# Substitutions in a nanobody against an Mss4-like protein

The nanobody covered a surface of the target, an Mss4-like protein from Sordariales, formed largely by strands and adjoining loops. All structures and binding outcomes were estimated computationally, and none was measured.

Target sequence: MSAPYHGSCLCDGVRFTVSSGPMGITECYCGHCRKGSGGNSQIMAVFAGKDVTFESGQDRVATYTFTNTTSGKGKDKTFCKTCGAQLWTVPDAAKSSNLLLIRTSLLDEGLEMKPDNAIFTRTRPAWVPAIEGVENHEAAP

Starting nanobody: QVQLQESGGGLVQAGGSLRLSCAASGSGTDFFSMTWYRQAPGKQREWVATMFVFGLLSYASSVEGRFTLSRDNAKNTVYLQMNSLKPEDTAVYYCNLKNYGEEYWGQGTQVTVSS

In silico complex, binder last:
Amino acid sequence: MSAPYHGSCLCDGVRFTVSSGPMGITECYCGHCRKGSGGNSQIMAVFAGKDVTFESGQDRVATYTFTNTTSGKGKDKTFCKTCGAQLWTVPDAAKSSNLLLIRTSLLDEGLEMKPDNAIFTRTRPAWVPAIEGVENHEAAP
Amino acid sequence: QVQLQESGGGLVQAGGSLRLSCAASGSGTDFFSMTWYRQAPGKQREWVATMFVFGLLSYASSVEGRFTLSRDNAKNTVYLQMNSLKPEDTAVYYCNLKNYGEEYWGQGTQVTVSS
């Protein structure tokens, strides 16, 4: 699987490309990711922000900053103002490195993006099986 | 290509401290997650701690509160500060750099904790 990658929100009003490969693909079971995705977890691919280019709709995105976390560290969630689709997350710890955690569900190539790790698995529902071959981390500091 | 060199191992009394280093050369390491593993004689390799590329730190329960990860980006080096060492921590410690498609291992550094 090779760059570029192609992303869009639900209404197609926001479109973007990523010119480099992901640094990792993480499945997150924390409460914010469950609420943000509307599912049991959120799968995110980590990209360099410098490699993301808006093709259209940059003026349609907004950011929600969430600071009420178990770790006390904040994160920014970027979404489409028209359709509500969440595009990516930027944890405070990743801001200095200019990294974006892009939801794989928004990428055309996302169906082939198996996670290599899962985090906050302490809050994985008991009826949800772990993905085979994925490294599990119960909680983060 | 990335090459990894661990250092900082040695012999230490129980209750003591060591700081392991994993220095990388070659292409930049800013875009990798770094993991420490350890292997005692006759045992399977055991996960110790991970520094995710996006800044999250994760520790095995057996070392949480005693071991601390840190990074010096200018030197392409990740550190494992090991405090309150126990004889059970005796092992060869390996650093591992991984992203989605590339994985690199160091040769290991011996840590021996005497009682």
């Amino acid at each position: 699987m090779s760059a570029p990658y192609h992303g869009s929100c639900l209404c197609d009003g926001v479109r973007f490309t990523v010119s480099s490969g992901p640094m990792g693909i993480t499945e997150c079971y924390c409460g914010h990711c469950r609420k943000g995705s509307g599912g049991n977890s959120q799968i995110m691919a980590v990209f360099a922000g410098k490699d993301v280019t808006f093709e259209s709709g940059q003026d349609r995105v907004a950011t929600y900053t969430f600071t009420n976390t178990t770790s006390g560290k904040g994160k920014d969630k970027t979404f489409c103002k028209t359709c509500g689709a969440q595009l990516w997350t930027v944890p405070d710890a990743a801001k200095s490195s200019n990294l974006l955690l892009i939801r794989t569900s928004l990428l055309d190539e996302g169906l082939e993006m198996k996670p290599d790790n899962a985090i906050f698995t302490r809050t994985r529902p008991a009826w949800v099986p772990a993905i085979e071959g994925v490294e599990n981390h119960e909680a983060a500091p | 290509q990335v090459q990894l060199q661990e250092s900082g191992g040695g012999l230490v009394q129980a209750g003591g401290s060591l700081r392991l280093s994993c220095a990388a050369s070659g292409s930049g390491t800013d875009f990798f997650s770094m993991t420490w593993y350890r292997q005692a004689p006759g045992k399977q390799r055991e996960w110790v701690a991970t520094m995710f590329v996006f800044g999250l730190l994760s520790y095995a329960s057996s070392v949480e509160g005693r071991f601390t990860l840190s990074r010096d980006n200018a030197k392409n080096t990740v550190y494992l500060q090991m405090n309150s060492l126990k004889p059970e921590d005796t092992a060869v410690y390996y650093c591992n750099l991984k992203n989605y498609g590339e994985e690199y291992w160091g040769q290991g550094t011996q840590v021996t904790v005497s009682s």

Numbering is sequential along each chain, not by an antibody scheme. Each step modified the best design so far, the parent sequence, which stayed the same unless substitutions are described as retained.

## 1. Positions 57 and 100

Binder Leu57 (CDR2), which grazed target Ala140 and Pro141, was changed to Val, and Tyr100 (CDR3), which lay against target Met1, Pro22, Ile25 and Asp116, to Arg. The variant showed better predicted binding, and both substitutions were retained. Arg100 kept a backbone hydrogen bond with target Met23 and bonded to the Gly21 backbone, while binder Phe32 settled onto target Met23, Gly24 and Val46. Val57 remained peripheral, so Arg100 may have mattered more, although it was not tested alone.

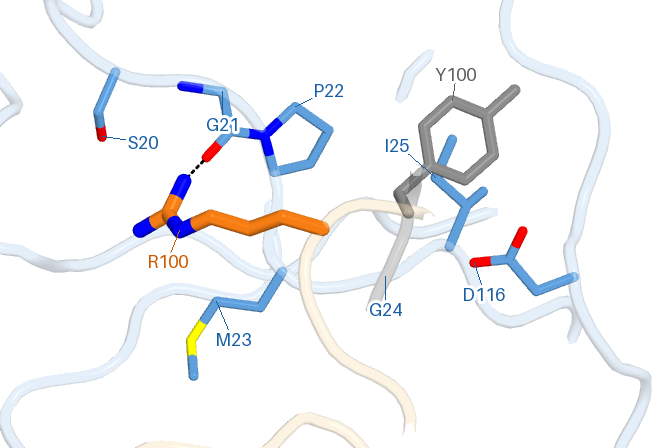
Tyr100 to Arg near target Gly21 and Met23, with the old side chain gray, the new one orange and target residues blue. These views use one predicted model apiece and draw its polar contacts as dashes; only those that persist from model to model count as bonds in the text.

## 2. Positions 52 and 54

Phe52 to Trp and Phe54 to Trp enlarged CDR2 rings, the first touching target Asn117, Ile119 and His137, the second a pocket of Thr26, Val46, Leu101 and Ile119. The prediction was that binding held about steady. Trp52 kept its partners, whereas Trp54 traded target Leu101 and Ile119 for Pro91, suggesting no net benefit from added bulk.

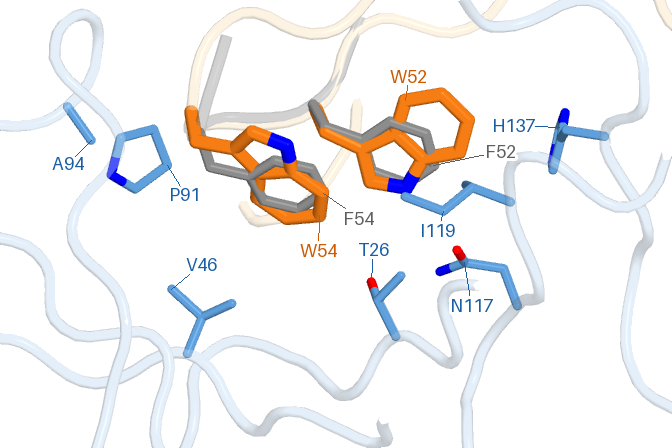
Phe52 to Trp and Phe54 to Trp near target Val46, Ile119 and His137.

## 3. Positions 53 and 54

Val53 to Tyr, at a contact with target Met23 and Leu99, accompanied Phe54 to Leu in the pocket. The modelled grip was looser than before. Tyr53 met target Val46, while Leu54 shifted to Pro91, Ala93 and Ala94, probably leaving the pocket underfilled.

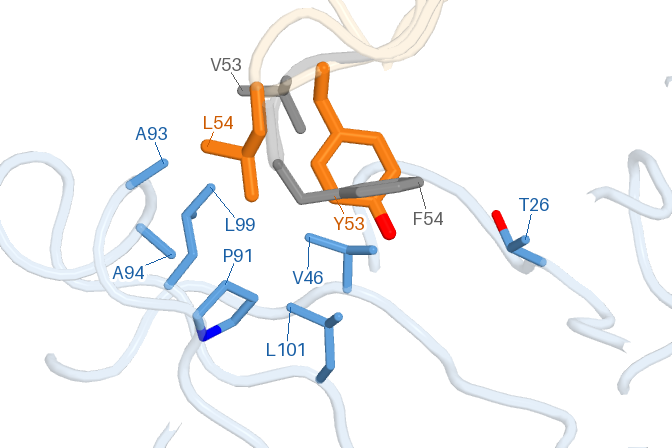
Val53 to Tyr and Phe54 to Leu near target Val46, Pro91 and Leu99.

## 4. Positions 32 and 56

Phe32 (CDR1), resting on target Met23, Gly24 and Val46, was changed to Tyr, and Leu56 (CDR2), on target Ile119, Phe120 and Ala140, to Pro. The computed result was an improvement in binding, and both were retained. Tyr32 added hydrogen bonds to target Thr26, Asn117 and the Ile25 backbone. Binder Val57 formed a backbone bond with target Ala140, perhaps because proline stiffened the loop, and binder Lys98 formed a salt bridge with target Glu135.

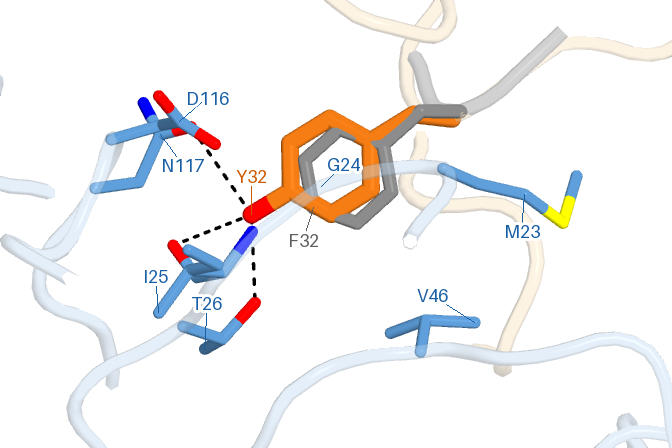
Phe32 to Tyr near target Ile25, Thr26 and Asn117.

## 5. Positions 54 and 56

Phe54 to Leu in the pocket was paired with Pro56 to Leu, against target Ile119 and Phe120. The variant showed poorer predicted binding. Of the target's pocket residues, Leu54 kept only Leu101. Leu56 held proline's contacts, but the bonds to target Ala140 and Glu135 disappeared, so either substitution could have contributed.

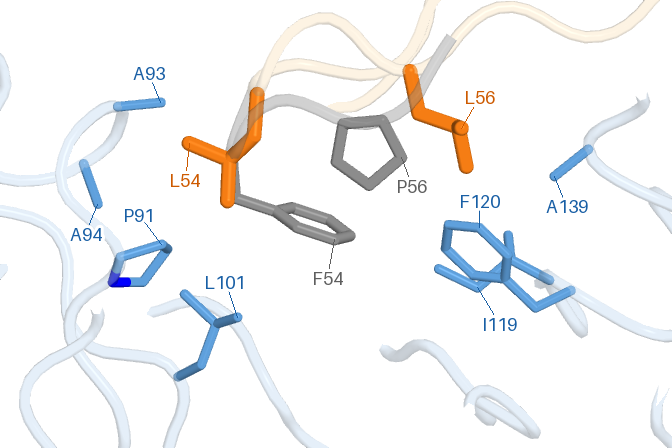
Phe54 to Leu and Pro56 to Leu near target Leu101, Ile119 and Phe120.

## 6. Positions 32 and 56

Tyr32 to Asp replaced the ring bonded to target Ile25, Thr26 and Asn117, and Pro56 to Arg altered the contact with Ile119 and Phe120. The prediction was that binding deteriorated sharply. No reliable pose emerged; charged groups plausibly suited these largely nonpolar patches poorly.

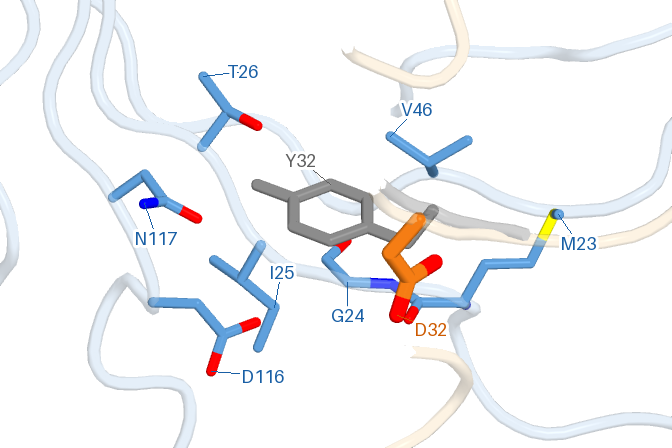
Tyr32 to Asp, laid onto the earlier design's pose, near target Thr26 and Asp116.

## 7. Positions 32 and 50

Tyr32 to Arg replaced the same ring, and Thr50 to Ile altered a CDR2 contact with target His137. The modelled grip was far looser, and the binder could not be placed with confidence. Arginine can donate hydrogen bonds but probably could not reproduce the ring's fit.

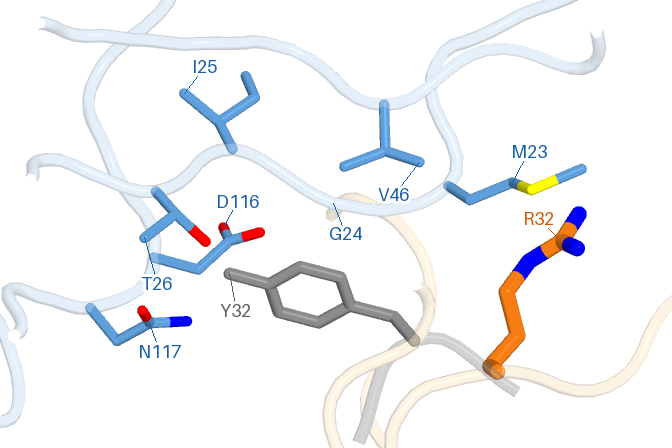
Tyr32 to Arg near target Met23, Val46 and Asn117.

## 8. Positions 54 and 55

Phe54 to Ser in the pocket came with Gly55 to Val, where the binder skimmed target Ala93 and Pro141. The computed result was a large loss of binding. Ser54 scarcely reached the pocket, and Val55 met target Ile119 while binder Pro56 lost its packing. An emptied pocket and a crowded turn were both plausible causes.

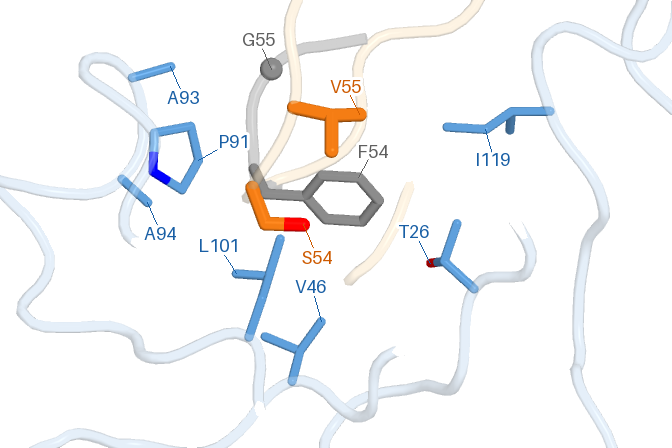
Phe54 to Ser and Gly55 to Val near target Val46, Leu101 and Ile119.

## 9. Positions 32 and 100

Tyr32 to Phe and Arg100 to Tyr reverted residues bonded to target Ile25, Thr26 and Asn117, and to Gly21 and Met23, respectively. The variant showed poorer predicted binding. Both rings packed on the target, but of those bonds only the one to Met23 survived, suggesting that packing could not replace the polar contacts.

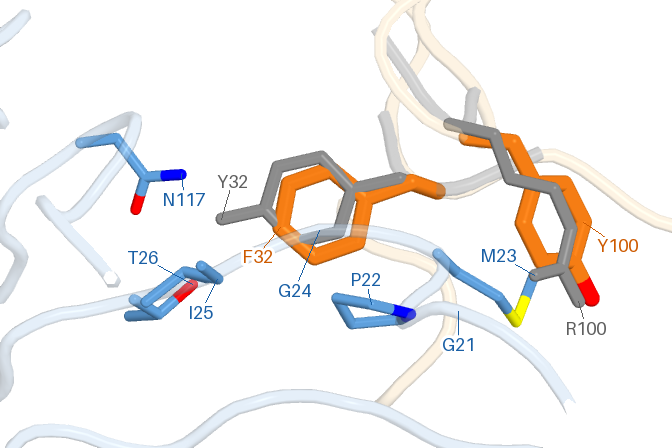
Tyr32 to Phe and Arg100 to Tyr near target Gly21, Met23 and Thr26.

## 10. Positions 32 and 55

Tyr32 to Ser removed the ring lying on target Met23, Gly24 and Val46, and Gly55 to Gln added a side chain near Ala93. Binding was predicted to deteriorate greatly, with no dependable pose. Serine was presumably too short to put its hydroxyl where tyrosine's had been, and glutamine may have strained the turn.

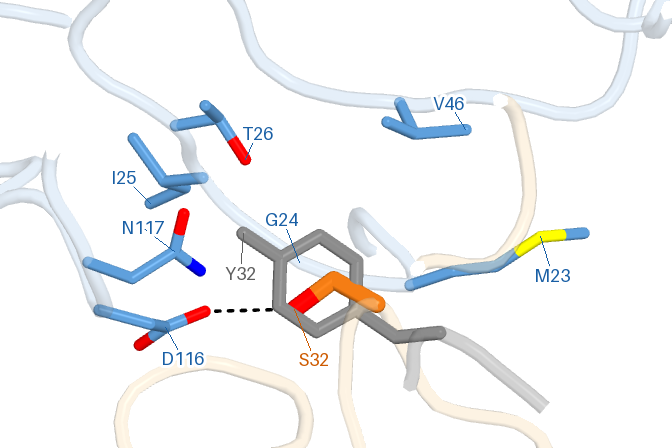
Tyr32 to Ser near target Gly24, Thr26 and Asn117.

## 11. Positions 31 and 55

Phe31 to Ala (CDR1) and Gly55 to Val changed residues that only brushed the target, near Met23 and Ala93 respectively. The modelled grip was looser than before. Both new residues stayed marginal, but binder Pro56 left target Ile119 and Phe120, and binder Tyr32 lost its bond to target Thr26. Glycine may therefore have supported the loop's shape.

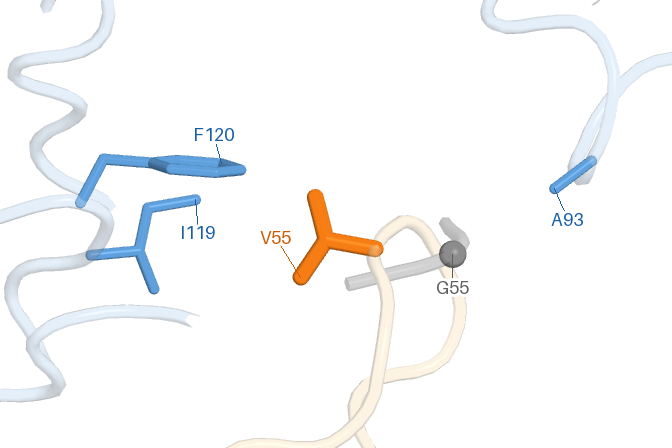
Gly55 to Val near target Ala93, Ile119 and Phe120.

## 12. Positions 98 and 99

In CDR3, Lys98, paired with target Glu135, was changed to Tyr, and Asn99, which grazed target Met23, to Arg. The computed result was a loss of binding. Arg99 stayed peripheral, and Tyr98 hydrogen-bonded to target Asp116, apparently a poor exchange for the salt bridge.

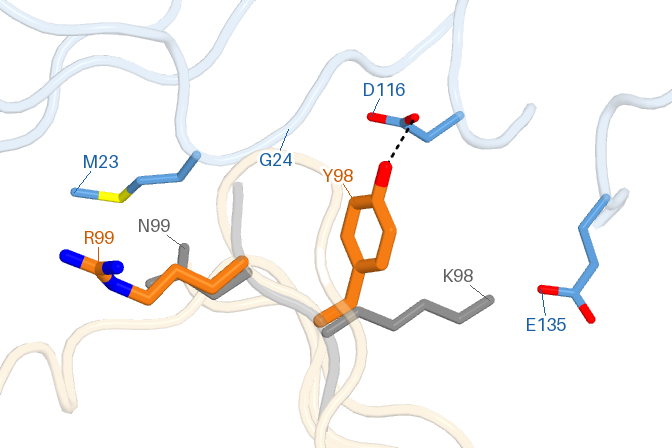
Lys98 to Tyr and Asn99 to Arg near target Met23, Asp116 and Glu135.

## 13. Positions 31 and 54

Phe31 to Ala, at the fringe of target Met23, was combined with Phe54 to Val in the pocket. The variant showed poorer predicted binding. Ala31 remained marginal, while Val54 touched target Pro91, Ala94 and Leu101, seemingly too short to reach Thr26, Val46 and Ile119.

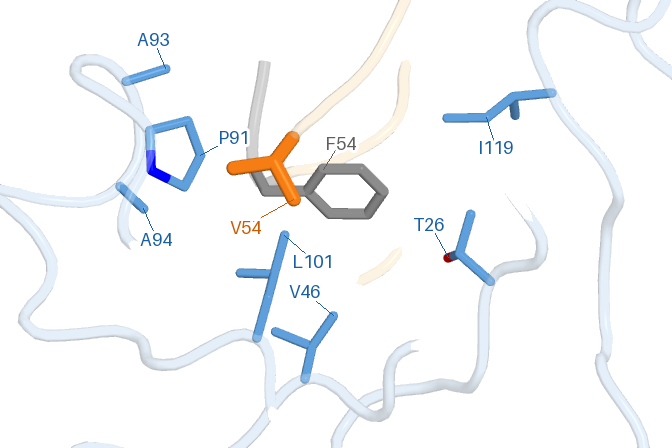
Phe54 to Val near target Val46, Pro91 and Leu101.

## 14. Positions 54 and 57

Phe54 to Tyr added a hydroxyl in the pocket, and Val57 to Leu changed the residue bonded to the target's Ala140 backbone. The prediction was that binding improved, and both were retained. Tyr54 preserved the ring's packing and hydrogen-bonded to target Thr26 and Asn117. This probably outweighed the lost bonds from binder position 57 to Ala140 and from binder Tyr32 to Thr26.

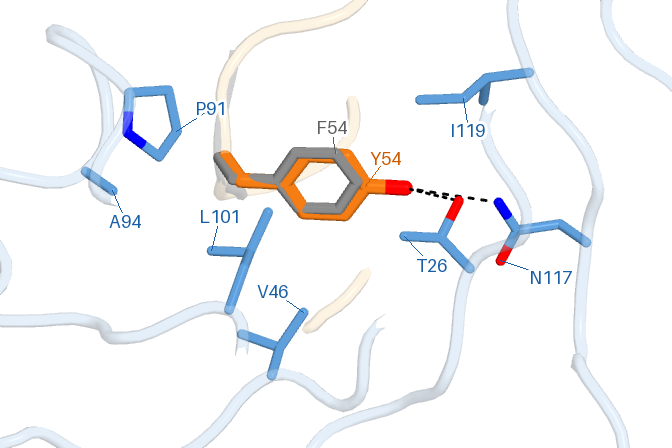
Phe54 to Tyr near target Thr26, Leu101 and Asn117.

## 15. Positions 32 and 57

Tyr32, bonded to target Ile25 and Asn117, was changed to Leu, and Leu57, loosely beside target Ala139 and Ala140, to Ile. The modelled grip was much looser. Ile57 met target Pro141, while Leu32 kept only Met23 and Gly24. Binder Tyr54 also lost its bond to target Asn117, hinting that the tyrosines supported each other.

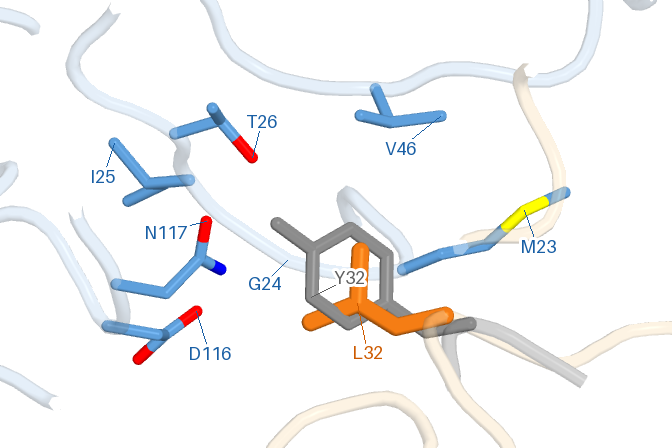
Tyr32 to Leu near target Met23, Gly24 and Asn117.

## 16. Positions 31 and 54

Phe31 to Trp, beside target Met23, accompanied Tyr54 to Val, which removed the ring bonded to target Thr26 and Asn117. The computed result was a large loss of binding. Trp31 gained no packing, and Val54 touched only target Pro91 and Leu101, probably leaving the pocket both underfilled and short of polar partners.

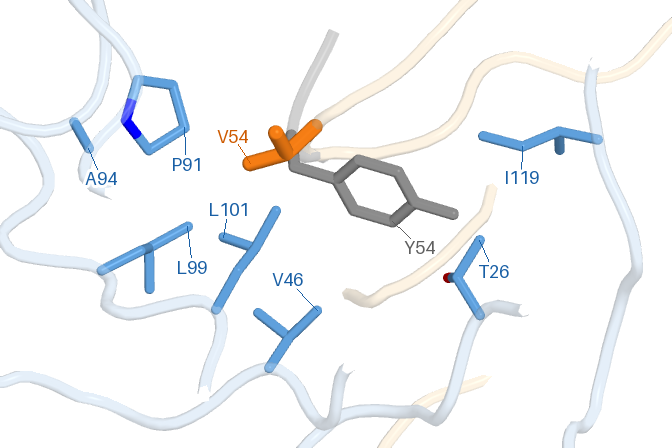
Tyr54 to Val near target Thr26, Pro91 and Leu101.

## 17. Positions 54 and 57

Tyr54 to Phe removed the hydroxyl bonded to target Thr26 and Asn117, and Leu57 to Phe enlarged a residue near Ala140. The variant showed poorer predicted binding. Phe54 still filled the pocket and Phe57 reached target Pro141, so the missing hydrogen bonds were the likelier cause.

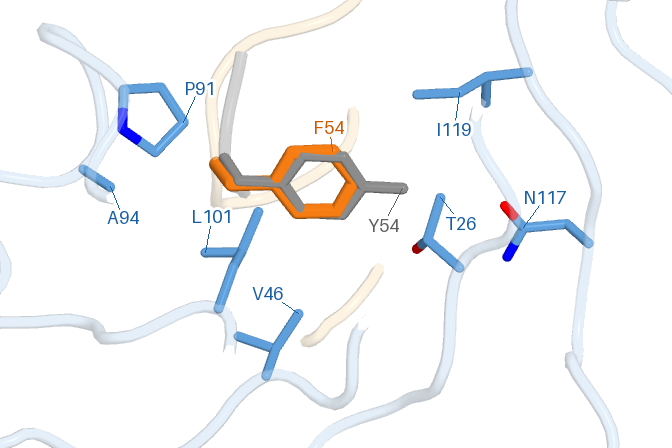
Tyr54 to Phe near target Thr26, Val46 and Asn117.

## 18. Positions 99 and 101

Asn99 to Tyr and Gly101 to Trp enlarged CDR3 residues that hardly touched target Met23. Binding was predicted to deteriorate. Tyr99 packed against target Met23, Trp101 against target Pro22, and binder Arg100 bonded to target Ser20. These added contacts did not explain the decline.

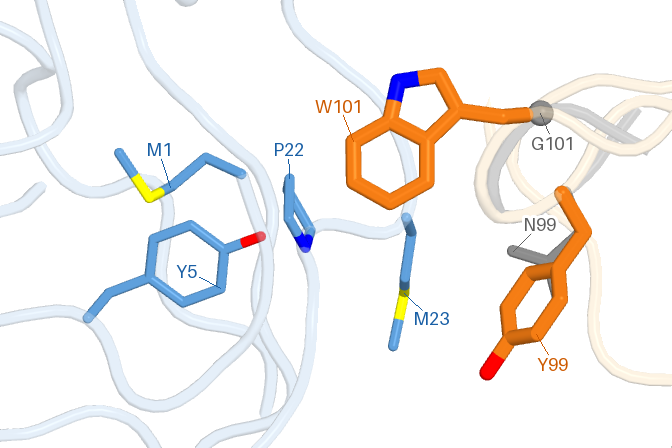
Asn99 to Tyr and Gly101 to Trp near target Pro22 and Met23.

## The final design and the target's preferences

The best design came from step 14. It carried Phe32 to Tyr, Phe54 to Tyr, Leu56 to Pro and Tyr100 to Arg, and was predicted to bind far better than the starting nanobody, with a confidently modelled interface.

Final sequence: QVQLQESGGGLVQAGGSLRLSCAASGSGTDFYSMTWYRQAPGKQREWVATMFVYGPLSYASSVEGRFTLSRDNAKNTVYLQMNSLKPEDTAVYYCNLKNRGEEYWGQGTQVTVSS

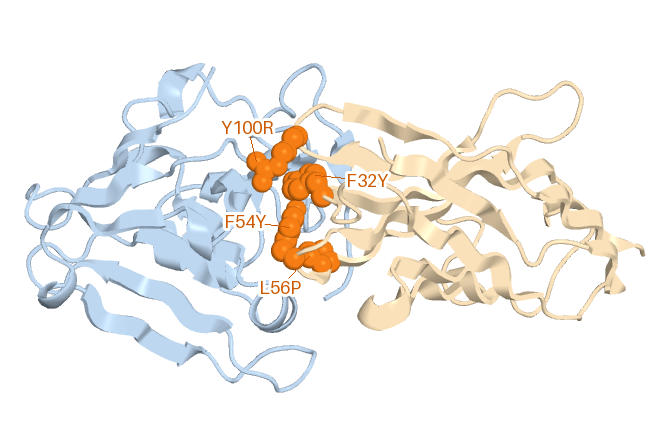
The final complex, with the target pale blue, the binder pale orange and side chains that differ from the start as orange spheres.

Because substitutions came in pairs, individual contributions remain inferences. The predictions favored tyrosine at binder positions 32 and 54, where rings covered nonpolar surface around target Val46 while hydroxyls reached Thr26, Asn117 and the Ile25 backbone. Around this core they favored an aromatic residue at 52, Gly55 and Pro56 in the CDR2 turn, Lys98 opposite target Glu135, and Arg100 along the target backbone at Gly21 and Met23. They disfavored small, aliphatic or charged residues at 32, small or aliphatic ones at 54, side chains at 55, and added bulk at 99 and 101.